# Antibody substitutions against a SPOR domain-containing protein

The target was a SPOR domain-containing protein from Bacillota: MWTAIYMVEGAEAAKELGEKLKAEGFLVKVKPFAKEGDNIVYKILVPEFEADDAQTVLIDLGLGY

The starting antibody Fv, numbered sequentially along each chain, was: VH: QVQLVQSGAEVKKPGASVKVSCKAFGYFFIYDDIHWVRQAPGQGLEWVGWIDPLDGDTNYAQKFQGRVTMTRDTSISTAYMELSRLRSDDTAVYYCARNNDFFSRFDIWGQGTMVTVSS VL: DIQMTQSPSSVSASVGDRVTIACRASESISNKLNWYQQRPGKAPQLLIYAASNLQSGVPSRFSGSGSGTDFTLTINSLQPEDFATYYCQQVYRDPFTFGGGTKLEIK

This is the structural model for those sequences.
């Protein structure tokens, strides 16, 4: 089951984070979530069974919630 | 306001196919996966699979692989589940549910579609 | 597949009672467990997600706890409208299996 672990404003930033997580070995989806003015906020999704490990990687990158 | 509305009850013979529809209202259909769950009379809940309406990607429980096809029509915010080569033990209520992917959960369910398979 | 075992399969209780329902996973699922209520003739409704989080609009008499393999749903001060069947579901790994259900009957 796909679950959202992070939100990113802007398509390029979302793509870059998605590629970083893929490089760490995660399956990743990037989907739109909301529009804030002219910017689109994206969800970064991983499978639930990888979500805890992916959260740890986000924290190590200084992006943790 | 947010709801999923399913097609009406179906009666089928063994060997036939059935296609159940699930129309979304009150949210952006392409943002959240649609899951299908069935419940045989007097029995528990059984997960069938999901579709991502954004790109049409699917995942099916192995037990249904080769007999189930999930599709969608984004122009009318509708998901479909088709089950082929029906058997009497496919008699169940079939539910669609929206997965909220902020802590994966089925927060909105359709009303259910009774599918009866009998000789 | 991850098997989900619920107990008891049925329980009778009175209005005002505290009821606890157990759910066990055959392997660790972290906190990736949801609870649903199904009233007779109705679709299931989400109560609890991520083991302990109360879904919006659900009365505070419902609570969930646990992690790993052992989980509980607790209903404090049972109300007449709580007559239903309760299901746990693991959302960790496909197939996303449900427990067998617990039928709660009000005396």
């Amino acid at each position: 089951m796909w679950t959202a672990i992070y939100m990113v404003e802007g398509a390029e930033a979302a793509k870059e984070l998605g590629e970083k997580l893929k490089a760490e070995g995660f399956l990743v989806k990037v989907k739109p979530f909301a529009k804030e003015g002219d910017n689109i906020v994206y969800k970064i999704l991983v499978p639930e069974f990888e979500a805890d490990d992916a959260q740890t990687v986000l924290i190590d990158l200084g992006l943790g919630y | 306001q947010v709801q999923l509305v399913q097609s009406g009850a179906e009666v089928k013979k063994p060997g036939a196919s059935v296609k159940v529809s699930c129309k979304a209202f009150g949210y952006f259909f392409i943002y959240d996966d649609i899951h299908w769950v069935r419940q045989a009379p007097g029995q528990g809940l059984e997960w069938v699979g999901w579709i991502d309406p954004l790109d049409g990607d699917t995942n099916y429980a192995q037990k249904f692989q080769g007999r189930v096809t999930m599709t969608r029509d984004t122009s009318i915010s509708t998901a479909y589940m088709e089950l082929s080569r029906l058997r009497s033990d496919d008699t169940a209520v079939y539910y669609c549910a929206r997965n909220n992917d902020f802590f994966s959960r089925f927060d909105i369910w359709g009303q259910g579609t009774m599918v009866t398979v009998s000789s | 597949d991850i098997q989900m075992t619920q107990s008891p399969s049925s329980v009778s209780a009175s209005v005002g009672d505290r009821v606890t329902i157990a759910c066990r996973a055959s392997e660790s699922i972290s906190n990736k467990l949801n609870w649903y209520q199904q009233r007779p003739g109705k679709a299931p409704q989400l109560l609890i997600y991520a083991a302990s989080n109360l879904q919006s609009g659900v009365p505070s008499r419902f609570s969930g706890s646990g992690s790993g393999t052992d989980f509980t749903l607790t209903i404090n001060s049972l109300q007449p409208e709580d007559f239903a069947t309760y299901y746990c579901q693991q959302v960790y790994r496909d197939p996303f299996t449900f427990g067998g259900g617990t039928k709660l009957e009000i005396k």

Nothing was measured in a lab, and every structure and outcome was computed.

1. Heavy-chain F103H replaced a CDR-H3 phenylalanine that only grazed target T3 and E48. Binding was computed to be tighter, and this variant became the template for further substitutions. The histidine brushed the same residues just as lightly, so the contacts did not explain the gain.

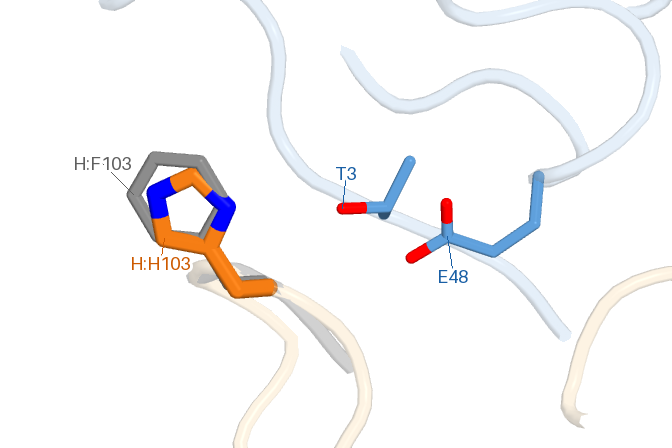
Heavy-chain F103H beside target T3 and E48, with the old side chain gray, the new one orange and target residues blue. In every panel, a dashed line is a polar contact in that particular model; the text goes by what most predictions agree on, which may be fewer bonds.

2. Light-chain K32N and Y92R came together. The lysine had formed salt bridges with target E48 and D52, while the tyrosine rested against target F49. The variant was dropped, with far worse predicted binding. It could not be placed reliably on the target. Losing the salt bridges was a plausible cause, though the arginine may also have contributed.

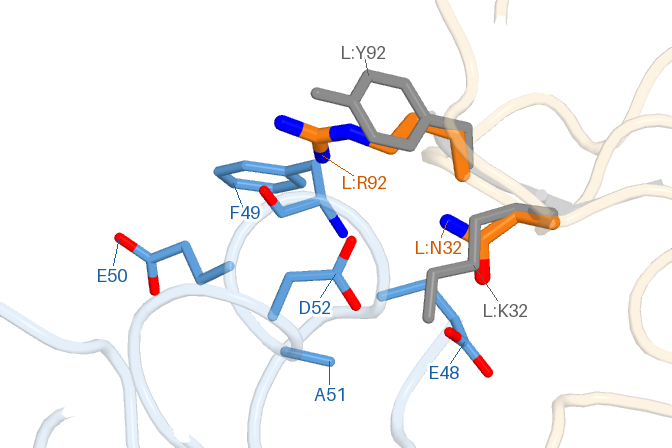
Light-chain K32N and Y92R laid onto the template's pose, near target E48, F49 and D52.

3. Heavy-chain N99M changed a CDR-H3 asparagine that lay against target M1. Predicted binding was far worse than the template's. No dependable pose emerged, but the longer, nonpolar methionine may have fitted poorly where a polar amide had been.

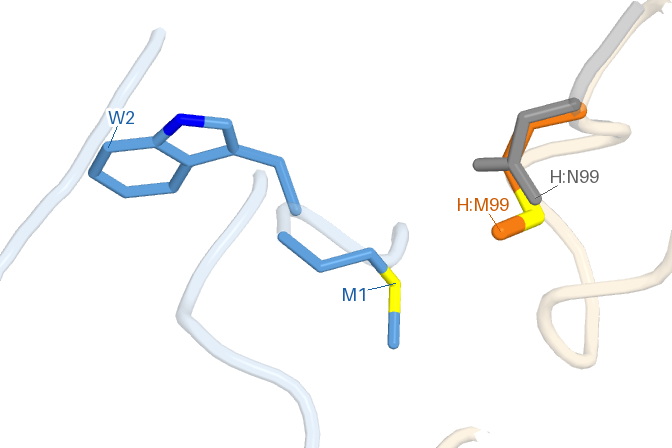
Heavy-chain N99M beside target M1 and W2.

4. Light-chain S30M replaced a CDR-L1 serine that hydrogen-bonded to target D52. The predicted effect on binding was unfavorable. Methionine merely leaned on D52, probably a poor exchange for a hydroxyl next to a charged carboxylate. A new hydrogen bond from the backbone of heavy-chain Y31 to target K31 did not make up the difference.

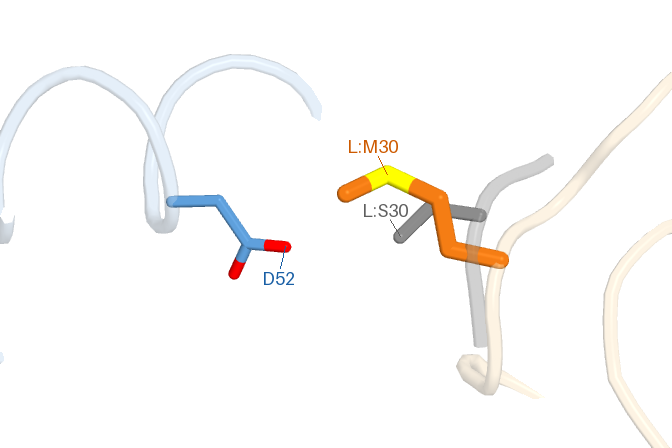
Light-chain S30M beside target D52.

5. Heavy-chain D33E was paired with light-chain F96V. The CDR-H1 aspartate had a salt bridge to target K31, and the CDR-L3 phenylalanine pressed against target M1. The modelled interaction was strengthened, making this the new template. The glutamate gave up K31 to contact M1 and hydrogen-bond to the backbone of target W2, while the valine hardly reached M1. Heavy-chain W50 gained contact with M1 and light-chain D94 bonded to its backbone, although heavy-chain S104 lost contacts with target M1, W2 and E48. Repacking around M1 may have helped, but this variant could not apportion the credit.

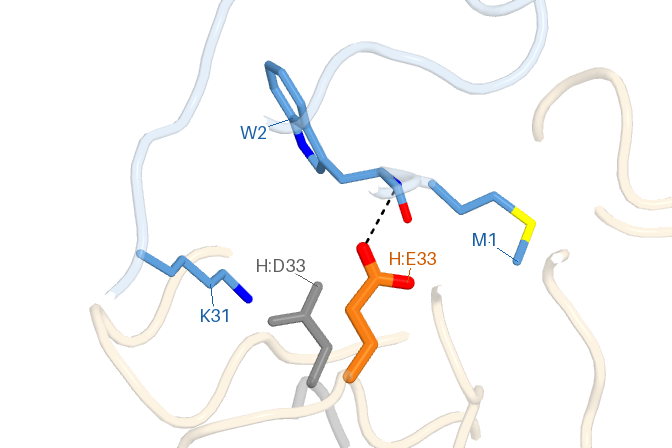
Heavy-chain D33E with target M1, W2 and K31.

6. Light-chain K32L replaced the CDR-L1 lysine that bridged target E48 and D52. Computed binding was much weaker. Leucine still lay against E48, but the salt bridges were gone, as was the hydrogen bond from light-chain S30 to D52. Nonpolar contact apparently could not stand in for a positive charge at this acidic, helical patch.

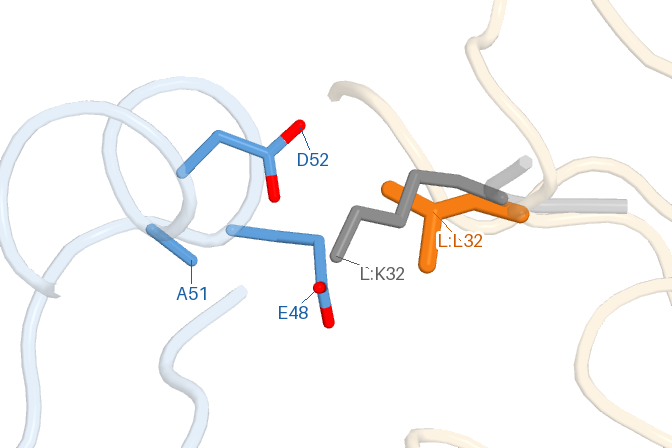
Light-chain K32L with target E48, A51 and D52.

7. Heavy-chain N99Q and light-chain V96A altered two neighbors of target M1, the asparagine in contact and the valine at the fringe. The variant brought no predicted gain or loss, so the template stayed. Glutamine kept the M1 contact and added a hydrogen bond to the backbone of target W2, while alanine remained peripheral. A longer amide seemed tolerable, at least alongside the alanine.

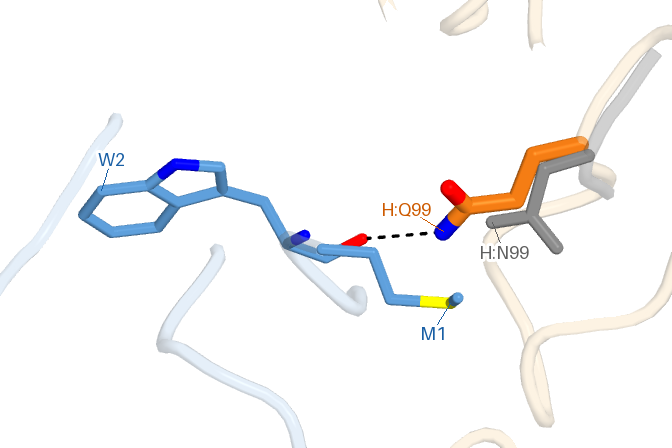
Heavy-chain N99Q near target M1 and W2.

8. Light-chain R93M exchanged a CDR-L3 arginine that rested on target F49. Predicted binding was on par with that of the template, which was retained. Methionine also rested on F49, and light-chain D94 picked up packing against target M1. The arginine's charge was probably dispensable here.

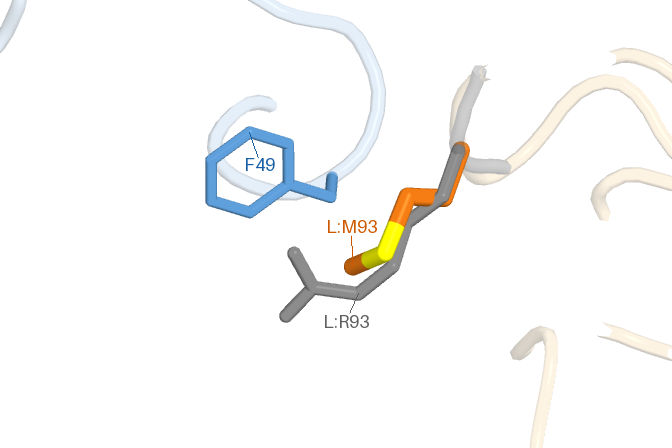
Light-chain R93M beside target F49.

9. Heavy-chain Y31Q replaced a CDR-H1 tyrosine that lay across target P32 and F33, hydrogen-bonded to the F33 backbone, and used its own backbone to bond to target K43. The predicted effect was favorable, and the variant became the template. Glutamine kept the F33 packing and the backbone bond to K43, bonded to the backbone of P32 instead of F33, and added a side-chain hydrogen bond to K43. A flexible amide, able to both donate and accept hydrogen bonds, likely suited these strands better than the ring.

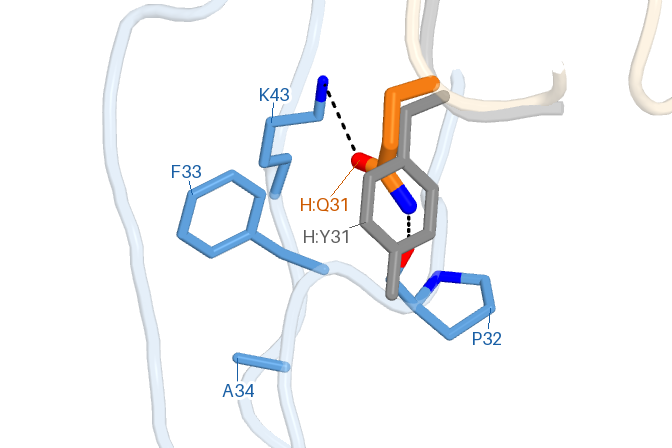
Heavy-chain Y31Q among target P32, F33, A34 and K43.

10. Light-chain Y92S shrank a CDR-L3 residue that met target F49 through both packing and a backbone-to-backbone hydrogen bond. The modelled interaction was preserved, and the template was unchanged. Serine kept only the hydrogen bond, suggesting that the ring was not essential. Elsewhere, heavy-chain D101 settled against target T3 and light-chain K32 bonded to the target E48 backbone, while heavy-chain N99 lost contact with target M1.

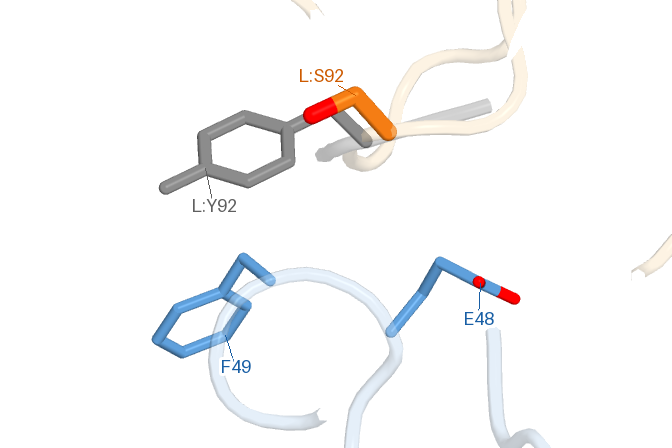
Light-chain Y92S near target E48 and F49.

11. Heavy-chain N99S shortened the asparagine adjoining target M1. Binding was computed to be weaker. Serine scarcely reached M1. Taken with the methionine and glutamine results, this suggested that the position needed both polarity and enough length.

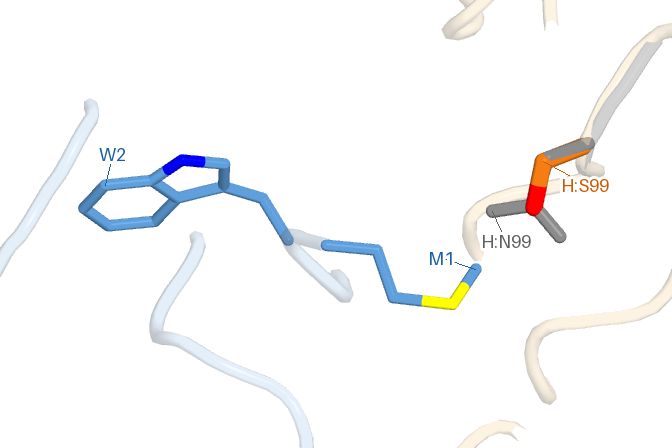
Heavy-chain N99S with target M1 and W2.

12. Heavy-chain D52R reversed the charge of a CDR-H2 aspartate that formed salt bridges with target K29 and K31. The variant was discarded, as it was predicted to bind far worse. Its position on the target was too uncertain to assign contacts, but an arginine facing those lysines would be expected to turn attraction into repulsion.

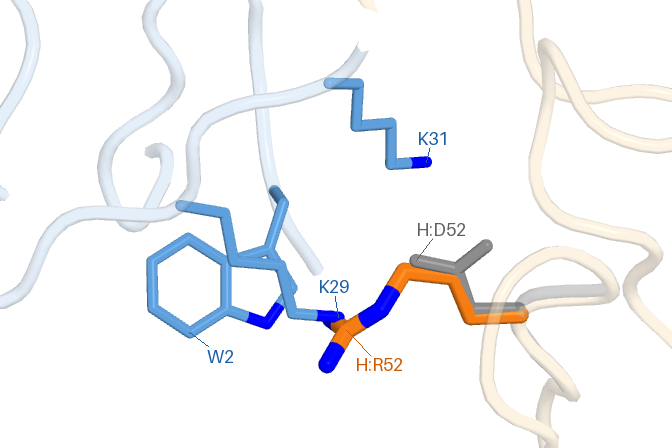
Heavy-chain D52R laid onto the template's pose, near target W2, K29 and K31.

13. Light-chain V91I and Y92S changed residues lying against target M1 and F49, respectively. Predicted binding roughly matched the template's, and neither was carried forward. Isoleucine still contacted M1, and serine kept the backbone bond to F49. Heavy-chain D101 again gained packing with target T3, while heavy-chain N99 lost M1 and light-chain R93 lost F49. Side-chain packing against F49 therefore seemed to matter little.

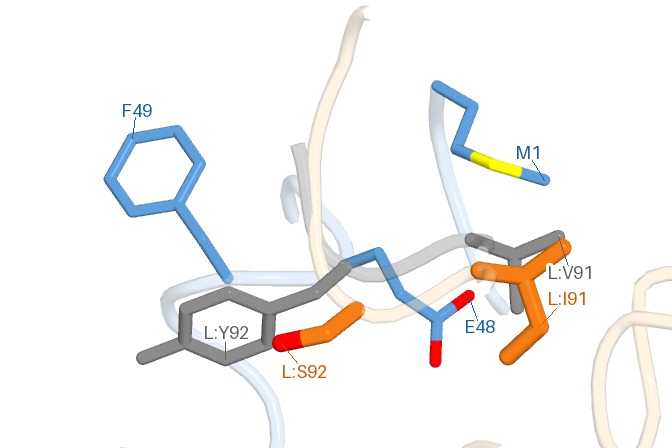
Light-chain V91I and Y92S with target M1, E48 and F49.

14. Light-chain K32E put an acid in place of the lysine paired with target E48 and D52. The predicted effect was strongly unfavorable. Glutamate still touched E48 but brought like charges together, and heavy-chain N99 lost contact with target M1. As with leucine, the missing positive charge was the likely cause, now with repulsion added.

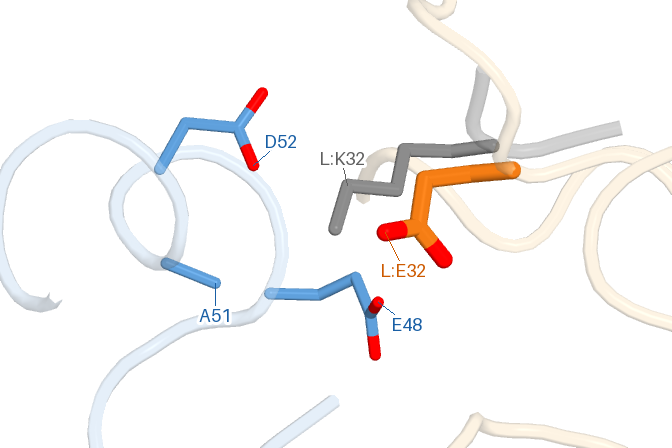
Light-chain K32E near target E48, A51 and D52.

15. Heavy-chain D57N and F106L altered a CDR-H2 aspartate salt-bridged to target K29 and a CDR-H3 phenylalanine that skimmed target M1. In this variant, the modelled interaction was weakened. Neither new residue held a consistent target contact, although heavy-chain S104 and light-chain V96 gained packing with M1. The lost salt bridge was a likely explanation, but neither substitution was tried alone.

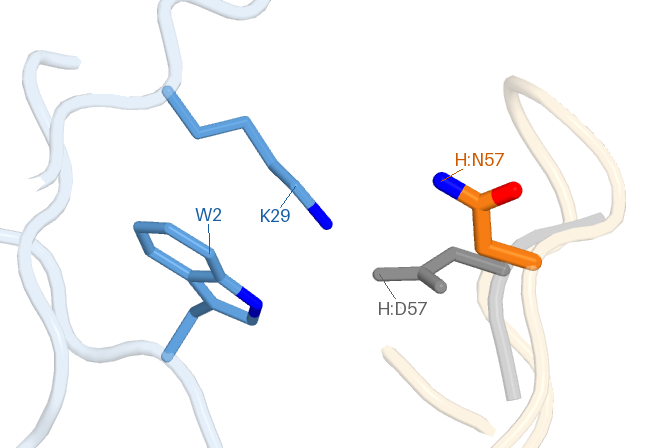
Heavy-chain D57N beside target W2 and K29.

16. Heavy-chain D55E lengthened another CDR-H2 aspartate paired with target K29. Computed binding was essentially unaltered, and the template stood. Glutamate made no lasting target contact, so this salt bridge appeared expendable, perhaps because heavy-chain D52 and D57 already engaged the same lysine.

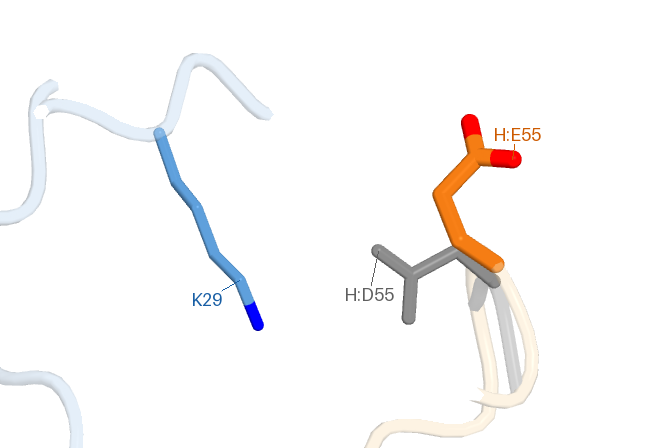
Heavy-chain D55E beside target K29.

17. Heavy-chain E33D restored the original aspartate where glutamate had contacted target M1 and the W2 backbone. The variant showed no predicted gain or loss, and the template kept its glutamate. Aspartate recovered the salt bridge to target K31, while heavy-chain D55 lost its bridge to target K29. Either acid seemed to serve, hinting that light-chain F96V had mattered more in variant 5.

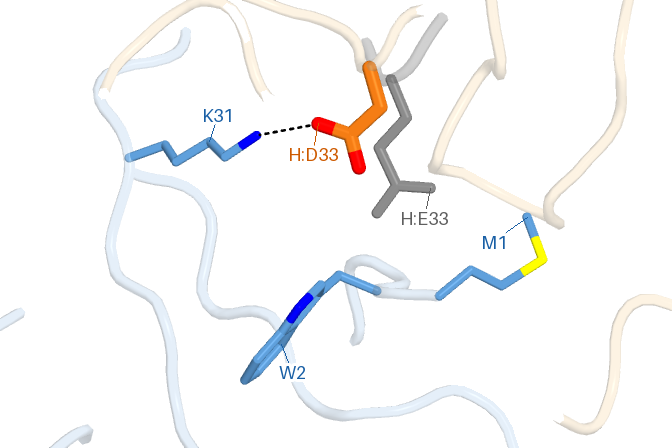
Heavy-chain E33D with target M1, W2 and K31.

The best design was variant 9, which carried heavy-chain Y31Q, D33E and F103H with light-chain F96V. It had a confidently modelled interface and was predicted to bind far better than the start.

Its sequence was: VH: QVQLVQSGAEVKKPGASVKVSCKAFGYFFIQDEIHWVRQAPGQGLEWVGWIDPLDGDTNYAQKFQGRVTMTRDTSISTAYMELSRLRSDDTAVYYCARNNDFHSRFDIWGQGTMVTVSS VL: DIQMTQSPSSVSASVGDRVTIACRASESISNKLNWYQQRPGKAPQLLIYAASNLQSGVPSRFSGSGSGTDFTLTINSLQPEDFATYYCQQVYRDPVTFGGGTKLEIK

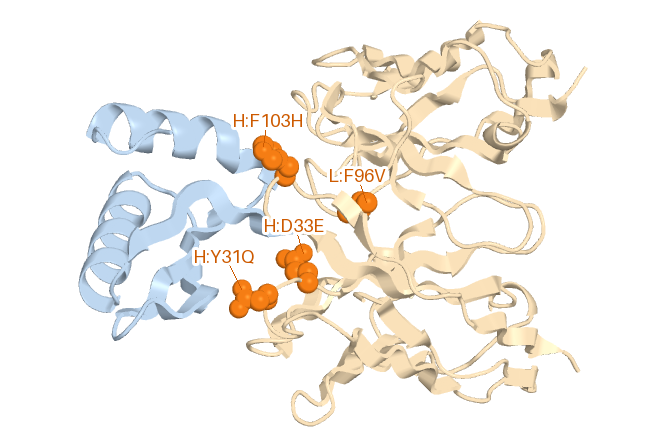
The final complex, with the target pale blue, the binder pale orange and side chains that differ from the start as orange spheres.

Against this target, the predictions most clearly favored complementary charges. On one side, light-chain K32 faced target E48 and D52, supported by the hydroxyl of light-chain S30. On the other, heavy-chain D52 faced target K29 and K31, probably helped by heavy-chain D57. They also favored glutamine at heavy-chain 31 and, for unclear reasons, histidine at heavy-chain 103. Around target M1, they pointed to an amide at heavy-chain 99, either acid at heavy-chain 33 and possibly a small side chain at light-chain 96.

Heavy-chain D101 bonded to target T3, A4 and K43, and heavy-chain F102 nestled among target A4, M7, F33 and K43, but neither was varied. Light-chain 91 to 93 and heavy-chain 55 tolerated some change. The predictions argued against neutralizing or reversing light-chain K32, putting a positive charge at heavy-chain 52, shortening heavy-chain N99, or placing methionine there or at light-chain 30.